# A nanobody on the sheet of a DUF2531 family protein

The nanobody covered a stretch of β-sheet on its target, a bacterial DUF2531 family protein, along with parts of the adjoining loops. This surface mixed aliphatic side chains and a tryptophan with polar and charged groups. All structures and binding outcomes described here came from a predictive model, and none was measured.

Target sequence: MTLLSSLLLTVALTGQASPPTPDPVVNDAVSVCQQFVHVRLGNAVKPDEIRVQPVPKRAGEWLVDGKIKGPEGPLLFACLLRQGERWELLNFSLWAPQPLNSA

Starting nanobody: QLQLVESGGGLVQAGGSLRLSCTASGFVYNMGWFRQGPGKEREFVASINVKGGSTYYADSVKGRFTISRDNAKNTLYLQMNSLKSEDTAVYYCAATPEEIDGPVFFDLLYDYWGKGTRVTVSS

Backbone model:
């Protein structure tokens, strides 16, 4: 009986074969950041190339950045967040790439 | 204690060029330039990641400013071309305590700061 349970746990086979379940904190950080992106650009935009990382040596702070197709071309966005029961947006940036065209 | 020392600021005519330098007293990770104009909040100018890394620019300077670094000299540069009166500010060099991937737009992420170098653009 216990042996089968142990095998099932190692089998977490699922963990082996299934795509990894996203970390809940990562999903929350993305969701909060996307809300602010949507405030600026509307709900139809779809962020891409999203990166989420903890801020080194700052417990509970998270950096989310990515790209989005904006109304005037591609945009880079970033959110600095503090994790908590209510997530806090500490800072937000939205930048358009500019051509290196001097004329 | 890591120290960052800026140099190269000065008075220049609109349309002119300056090159800022920032020398670090030891190894640094992400580095960036920020600036604070008269009566304004400090704002992001440009950042560069470690070794040959990606560069990122504020929209107001893209195409006119170039950030670069020389790891052998522990030195960060900002080449500023086509200067405008709006570029008048104290320019600060900054560095992160550890490597951060991607753009580092927020001054709160930089723990090491220089004392700044003044750039005045006259017309």
């Amino acid at each position: 009986m216990t042996l089968l349970s142990s095998l099932l746990l190692t089998v977490a086979l699922t963990g082996q074969a299934s795509p990894p379940t996203p970390d809940p904190v990562v999903n929350d950080a993305v969701s909060v950041c996307q809300q602010f992106v949507h405030v600026r650009l509307g709900n139809a935009v779809k962020p891409d190339e999203i990166r989420v990382q903890p801020v080194p040596k700052r417990a509970g702070e998270w950096l989310v950045d990515g790209k989005i197709k904006g109304p005037e071309g591609p945009l880079l966005f970033a959110c600095l967040l503090r994790q908590g029961e209510r997530w806090e947006l500490l800072n937000f940036s939205l930048w358009a790439p500019q051509p290196l065209n001097s004329a | 204690q890591l120290q960052l020392v800026e140099s190269g600021g000065g008075l220049v005519q609109a349309g002119g060029s300056l090159r800022l330098s920032c020398t670090a007293s030891g190894f640094v990770y992400n580095m960036g330039w920020f600036r604070q104009g008269p009566g304004k909040e400090r704002e992001f100018v440009a950042s560069i990641n470690v070794k040959g890394g990606s560069t990122y620019y504020a929209d107001s300077v893209k195409g006119r400013f170039t950030i670069s670094r020389d790891n052998a000299k522990n030195t960060l540069y900002l080449q500023m071309n086509s200067l405008k009166s709006e570029d008048t500010a104290v320019y600060y060099c900054a560095a992160t305590p550890e490597e951060i991937d991607g753009p580092v737009f927020f001054d709160l992420l930089y723990d090491y700061w220089g004392k700044g170098t003044r750039v005045t653009v006259s017309s």

Residues are numbered sequentially along each chain, not by an antibody scheme. Each variant carried one substitution and was compared with the reference, the best design up to that point.

## CDR3 across the sheet

The first substitution, F105→V in the binder's CDR3, had a large positive predicted effect, and the variant became the reference. The phenylalanine had spread over target L76, A78, S93 and W95, whereas valine rested against W95 alone. Elsewhere, binder K62 picked up target P99. Since the smaller footprint did better, the ring may have been too bulky for the loop to settle well.

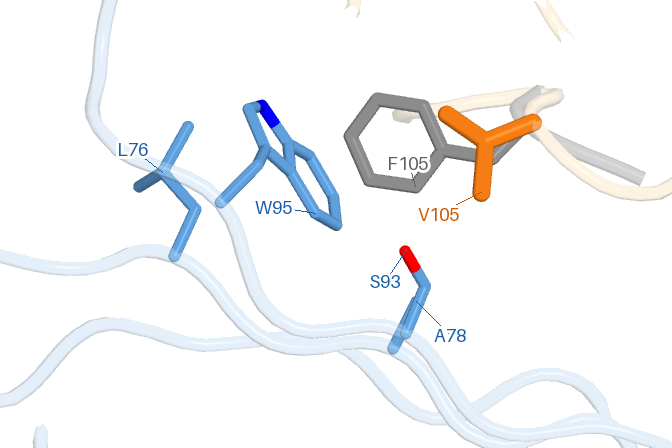
F105→V beside target L76, A78, S93 and W95, with the old side chain in gray, the new one in orange and target residues in blue. These views use one predicted model apiece and draw its polar contacts as dashes; a bond that most other predictions lack is treated as absent in the text.

At the same position, V105→T underperformed badly in silico, and valine stayed. Both side chains lay against target W95 and are nearly the same shape, but threonine has a hydroxyl in place of a methyl. The likely cost was a polar group held against the indole, partly shielded from water.

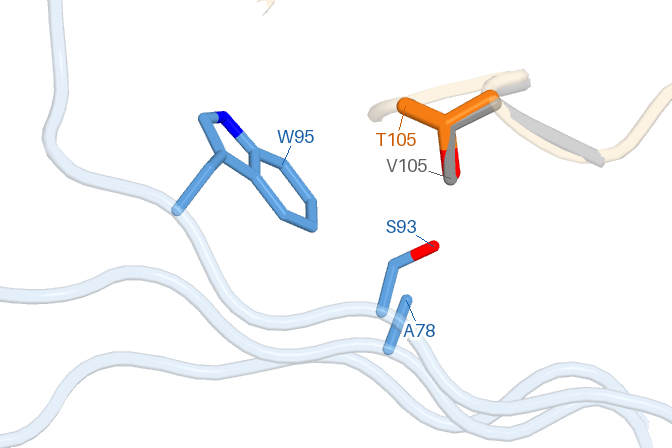
V105→T with target A78, S93 and W95.

With G102→L, earlier in the loop, the nanobody was less likely to bind, by the model. Glycine had only grazed target R51 and D65, while leucine pressed on both and on V52, Q53 and L63. However, binder D101 lost its salt bridge to target R51, and binder K62 left target P99. Leucine may have crowded a largely polar patch, or the loop may have needed glycine's backbone freedom.

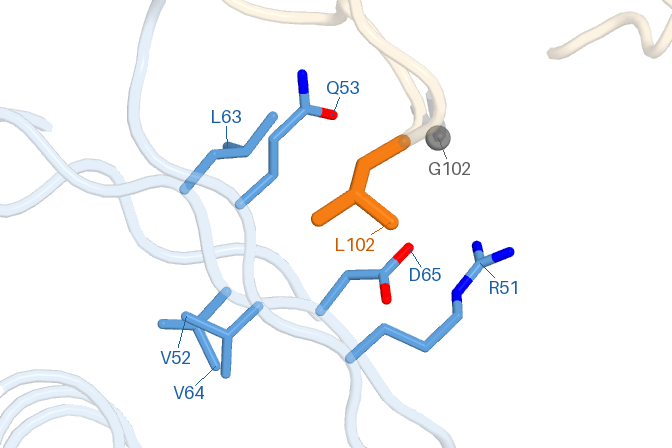
G102→L with target R51, V52, Q53, L63, V64 and D65.

The predicted effect of L109→A, late in CDR3, was strongly negative. Leucine had covered a hydrophobic cluster of target V55, L63 and L80, but alanine only brushed V55 and R58. Binder E98 also lost its salt bridge to target K57. New contacts, including binder I100 on target L63, apparently could not make up for leaving the cluster uncovered.

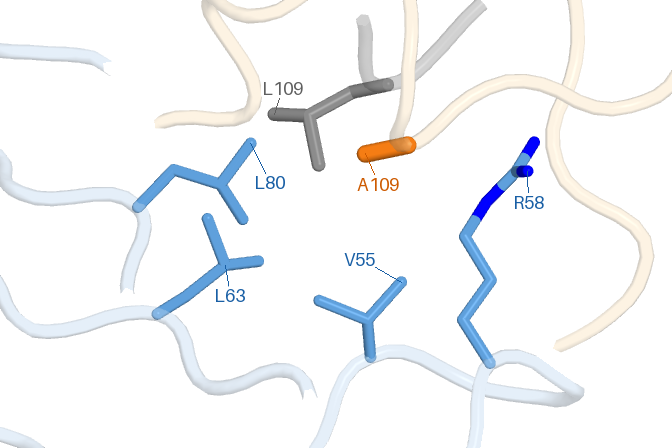
L109→A with target V55, R58, L63 and L80.

## The CDR2 loop

G52→S, in the binder's CDR2, outperformed the reference in silico and was carried forward. Neither residue kept a steady contact with the target. The variant even lost the salt bridges from binder D101 and D111 to target R51 and R58, and the contact of binder L109 with target L80. The contacts do not explain this gain, though an effect on the shape of CDR2 is possible.

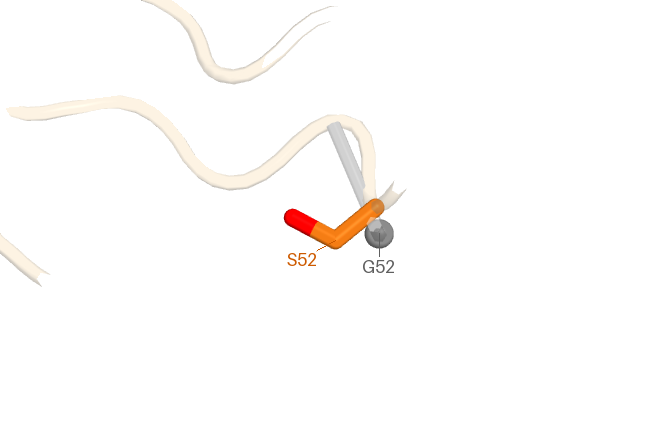
G52→S, with no target residue near enough to be drawn.

## CDR3 from the strands to the basic loop

Back in CDR3, F106→Y made binding far less likely, by the model. Phenylalanine had nestled among target L63, A78, C79, L80, N91, F92 and S93. Tyrosine still packed against L63, L80 and N91, and it formed hydrogen bonds to S93 and the backbones of A78 and N91. Those bonds probably did not repay the looser packing and the cost of stripping water from the hydroxyl.

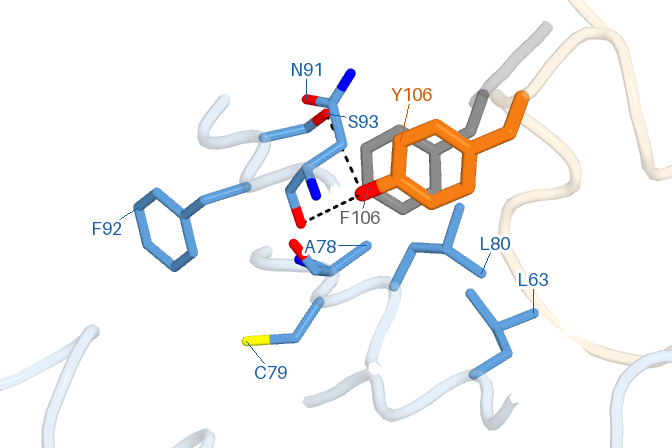
F106→Y among target L63, A78, C79, L80, N91, F92 and S93.

F106→H also underperformed by a wide margin in silico. The model could not place this variant on the target with confidence, so there were no contacts to interpret. A smaller, more polar ring would plausibly be a poor match for the leucine-lined site that phenylalanine had occupied.

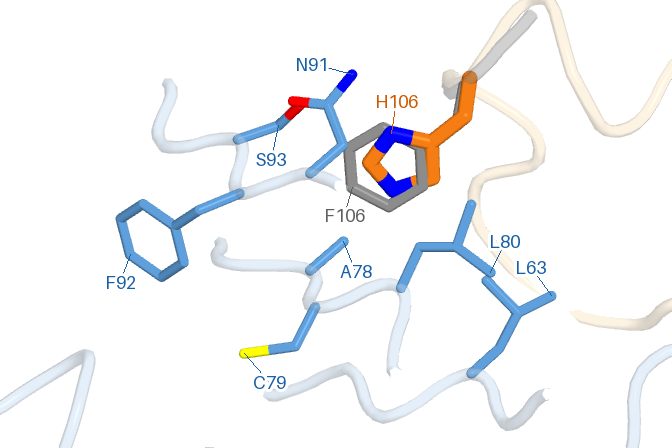
F106→H with target L63, A78 to L80 and N91 to S93.

L109→E had a large negative predicted effect and likewise gave no reliable binding geometry. In the reference, the leucine lay on target V55 and L63. These side chains offer a carboxylate no partner, so the result suggested, as alanine had, a need for nonpolar bulk here.

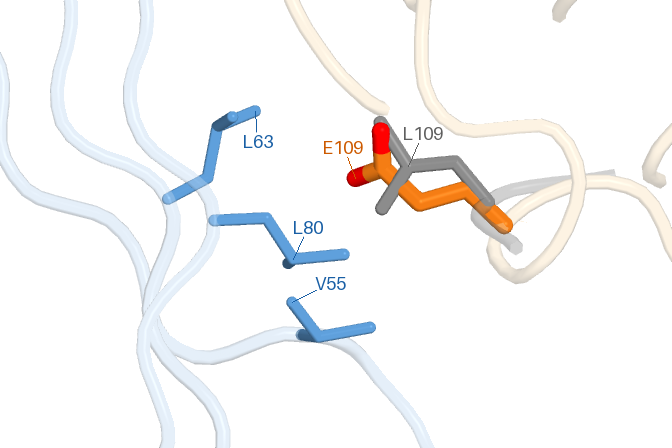
L109→E, laid onto the earlier design's pose, with target V55, L63 and L80.

Near the start of CDR3, E98→L left the nanobody much less likely to bind, by the model. Glutamate had lain along P56 and K57 in the target's basic loop and formed a salt bridge with the lysine. The leucine variant's placement was too uncertain to read, but the loss of that charge pair is a reasonable explanation.

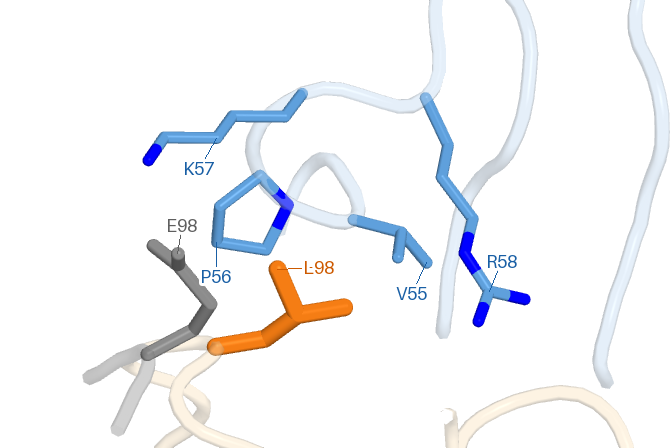
E98→L beside target V55, P56, K57 and R58.

The next variant, D101→G, underperformed in silico. Aspartate had leaned on target R51 while making a backbone hydrogen bond to target Q53. Glycine kept that bond and added another to R51, but gave up the packing. Removing an acidic side chain beside an arginine, and loosening the loop, may have outweighed the new bond.

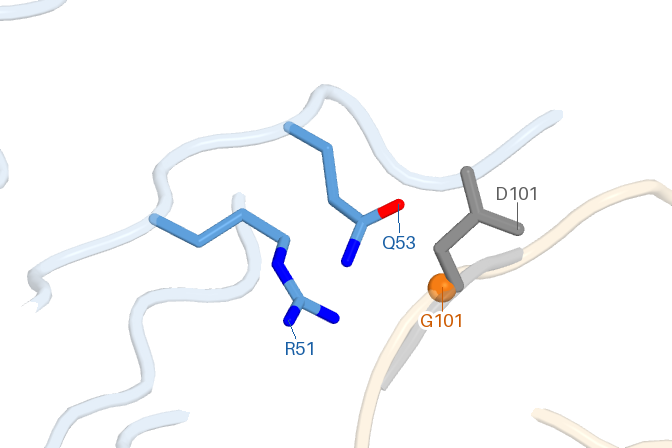
D101→G with target R51 and Q53.

For P103→Y, in the middle of CDR3, the predicted effect was strongly negative. Proline had sat against target D65 and W95. Tyrosine kept both, reached G66 and L76, and made a backbone hydrogen bond to D65. Yet binder D59 lost its hydrogen bond to the backbone of target A96, and binder K62 lost target P99. The loop may have missed proline's rigidity, or the larger ring may have nudged the framework away.

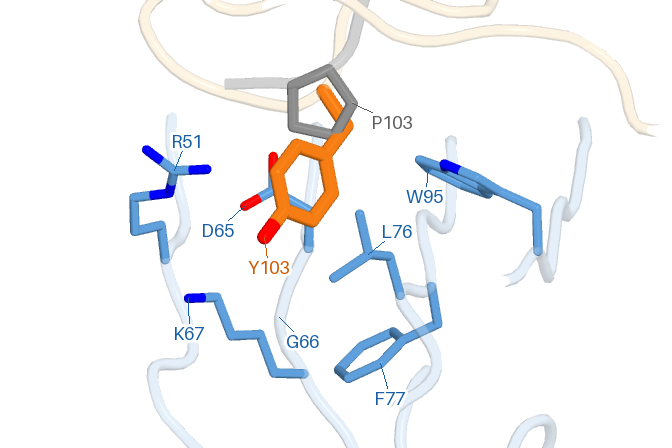
P103→Y with target R51, D65, G66, K67, L76, F77 and W95.

I100→L performed about the same as the reference in silico and was not kept. Isoleucine had touched target P56, and leucine touched both P56 and Q53, while binder K62 lost its contact with target P99. Either aliphatic shape seemed adequate to cover the proline ring.

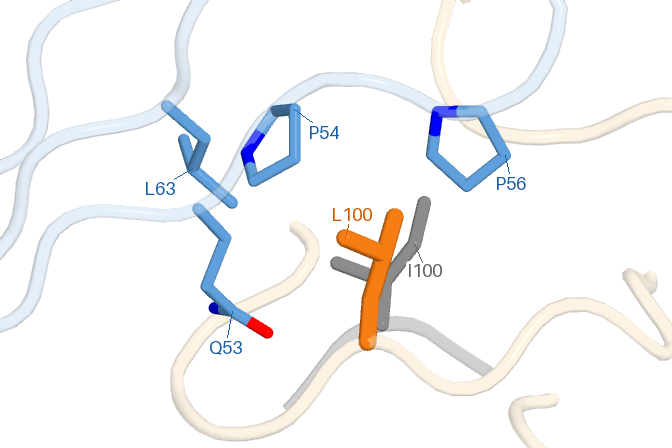
I100→L with target Q53, P54, P56 and L63.

## CDR2, its flank and the face of the sheet

N49→Y, in CDR2, underperformed heavily in silico. Neither asparagine nor tyrosine made a lasting contact with the target, and the only change at the interface was a regained salt bridge between binder D101 and target R51. That does not account for the loss, which might instead reflect a bulky ring disturbing the nanobody's own loops.

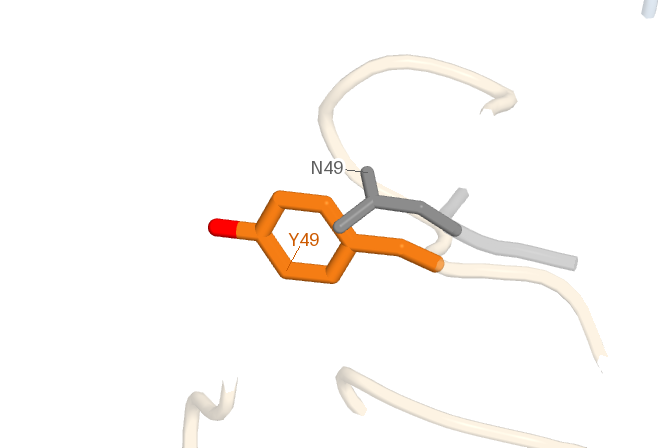
N49→Y, with no target residue within drawing range.

By the model, F106→T in CDR3 was far less likely to bind. The broad seat of the phenyl ring shrank to target N91 alone, which threonine both touched and hydrogen bonded. Binder Y56, L108 and L109 gained contacts with target W95, L90 and L80, respectively, without rescuing the variant. Together with tyrosine and histidine, this pointed to a site suited to a large, wholly nonpolar ring.

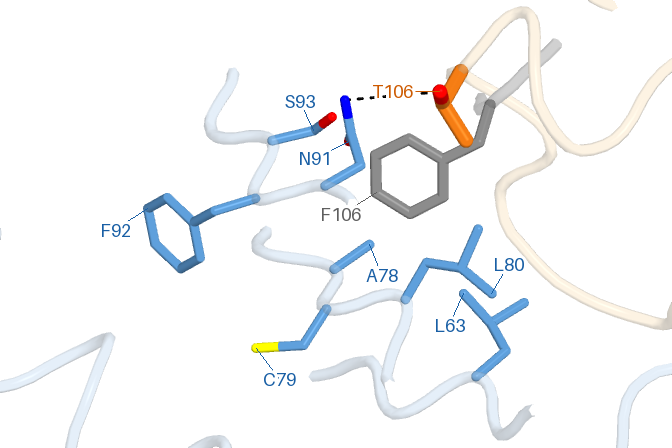
F106→T with target L63, A78 to L80 and N91 to S93.

Y56→I, on the binder strand leaving CDR2, had a positive predicted effect and gave the new reference. Tyrosine had only skimmed target L76 and W95, whereas isoleucine packed against W95. Binder K62 lost its contact with target Q98, but a compact hydrophobic side chain on the indole appeared to be worth more.

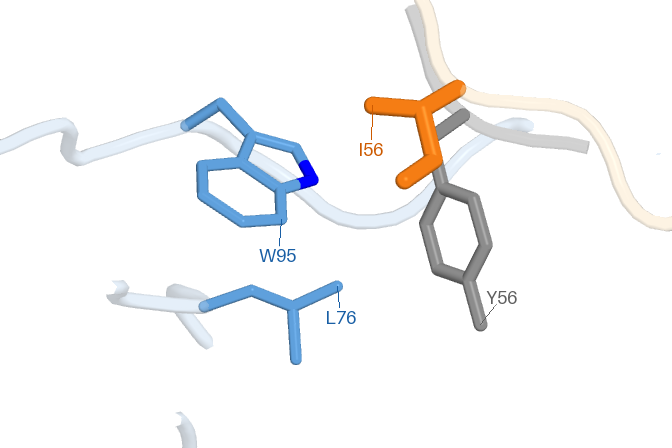
Y56→I beside target L76 and W95.

## CDR3 over the aliphatic cluster and the charged patch

L109→I underperformed this reference in silico. Leucine had spanned target V55, L63 and L80, while isoleucine reached only L63, although binder L108 gained packing against target R58. The two isomers are similarly hydrophobic, so shape was the probable cause: leucine branches farther from the backbone and could spread across the cluster.

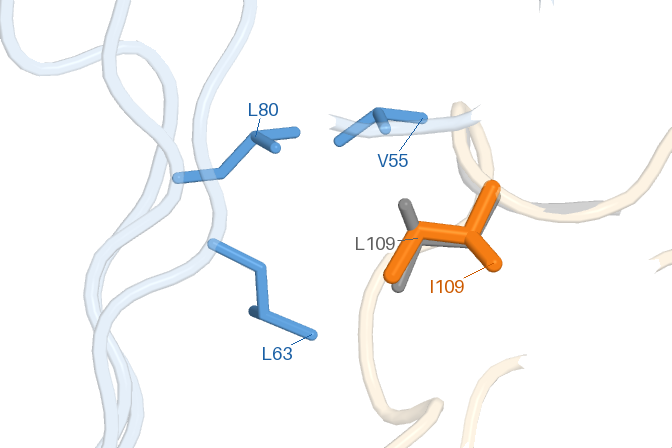
L109→I with target V55, L63 and L80.

With P103→K, the predicted effect was negative, and proline stayed. Lysine preserved the contacts with target D65 and W95 and added a backbone hydrogen bond to D65, but it brought a positive charge close to target R51. Repulsion may have contributed, and since tyrosine had also lost here, so may the removal of proline's compact, rigid ring.

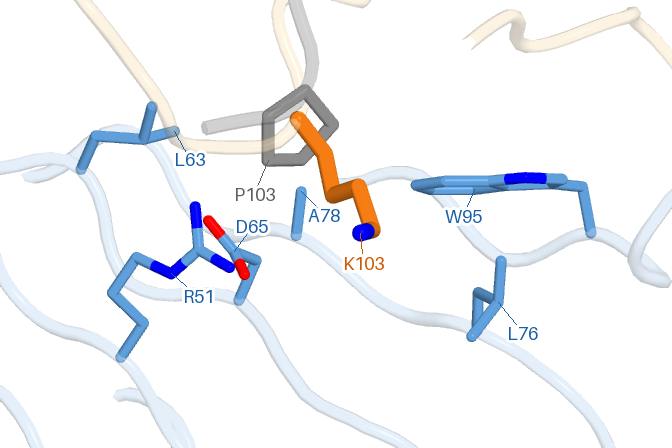
P103→K with target R51, L63, D65, L76, A78 and W95.

## The interface as a whole

The best design combined F105→V, G52→S and Y56→I. It far outperformed the starting nanobody in silico, and its interface was predicted with confidence.

Final nanobody: QLQLVESGGGLVQAGGSLRLSCTASGFVYNMGWFRQGPGKEREFVASINVKSGSTIYADSVKGRFTISRDNAKNTLYLQMNSLKSEDTAVYYCAATPEEIDGPVVFDLLYDYWGKGTRVTVSS

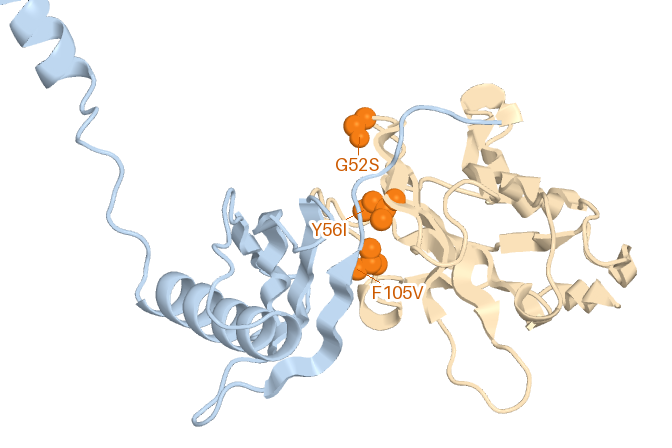
The final complex, with the target in pale blue, the binder in pale orange and the side chains that differ from the start as orange spheres.

The predictions favored a binder with a closely fitted hydrophobic center. That meant phenylalanine at binder position 106, among target L63, A78 to L80 and N91 to S93, and leucine at 109, across target V55, L63 and L80. Around target W95 they favored compact nonpolar side chains, namely binder I56, P103 and V105, each of which did better than the aromatic residue tested in its place.

At the rim, they favored acidic residues at binder positions 98 and 101, near target K57 and R51, and accepted either isoleucine or leucine at 100, against target P56. Hydrogen bonds from binder D59 and K62 to the backbone of target A96, and a backbone hydrogen bond between binder L108 and target R58, completed the interface, though these positions were never varied. Away from the contact surface, serine was preferred to glycine at binder position 52, for unclear reasons.

The changes to avoid in the binder, by the model, were polar groups at 105, 106 or 109, a shorter or differently branched side chain at 109, a positive charge at 103, and added bulk at 49, 102 or 103. Extra contacts and hydrogen bonds often accompanied a worse prediction, so a side chain's size, shape and polarity were better guides than how much of the target it touched.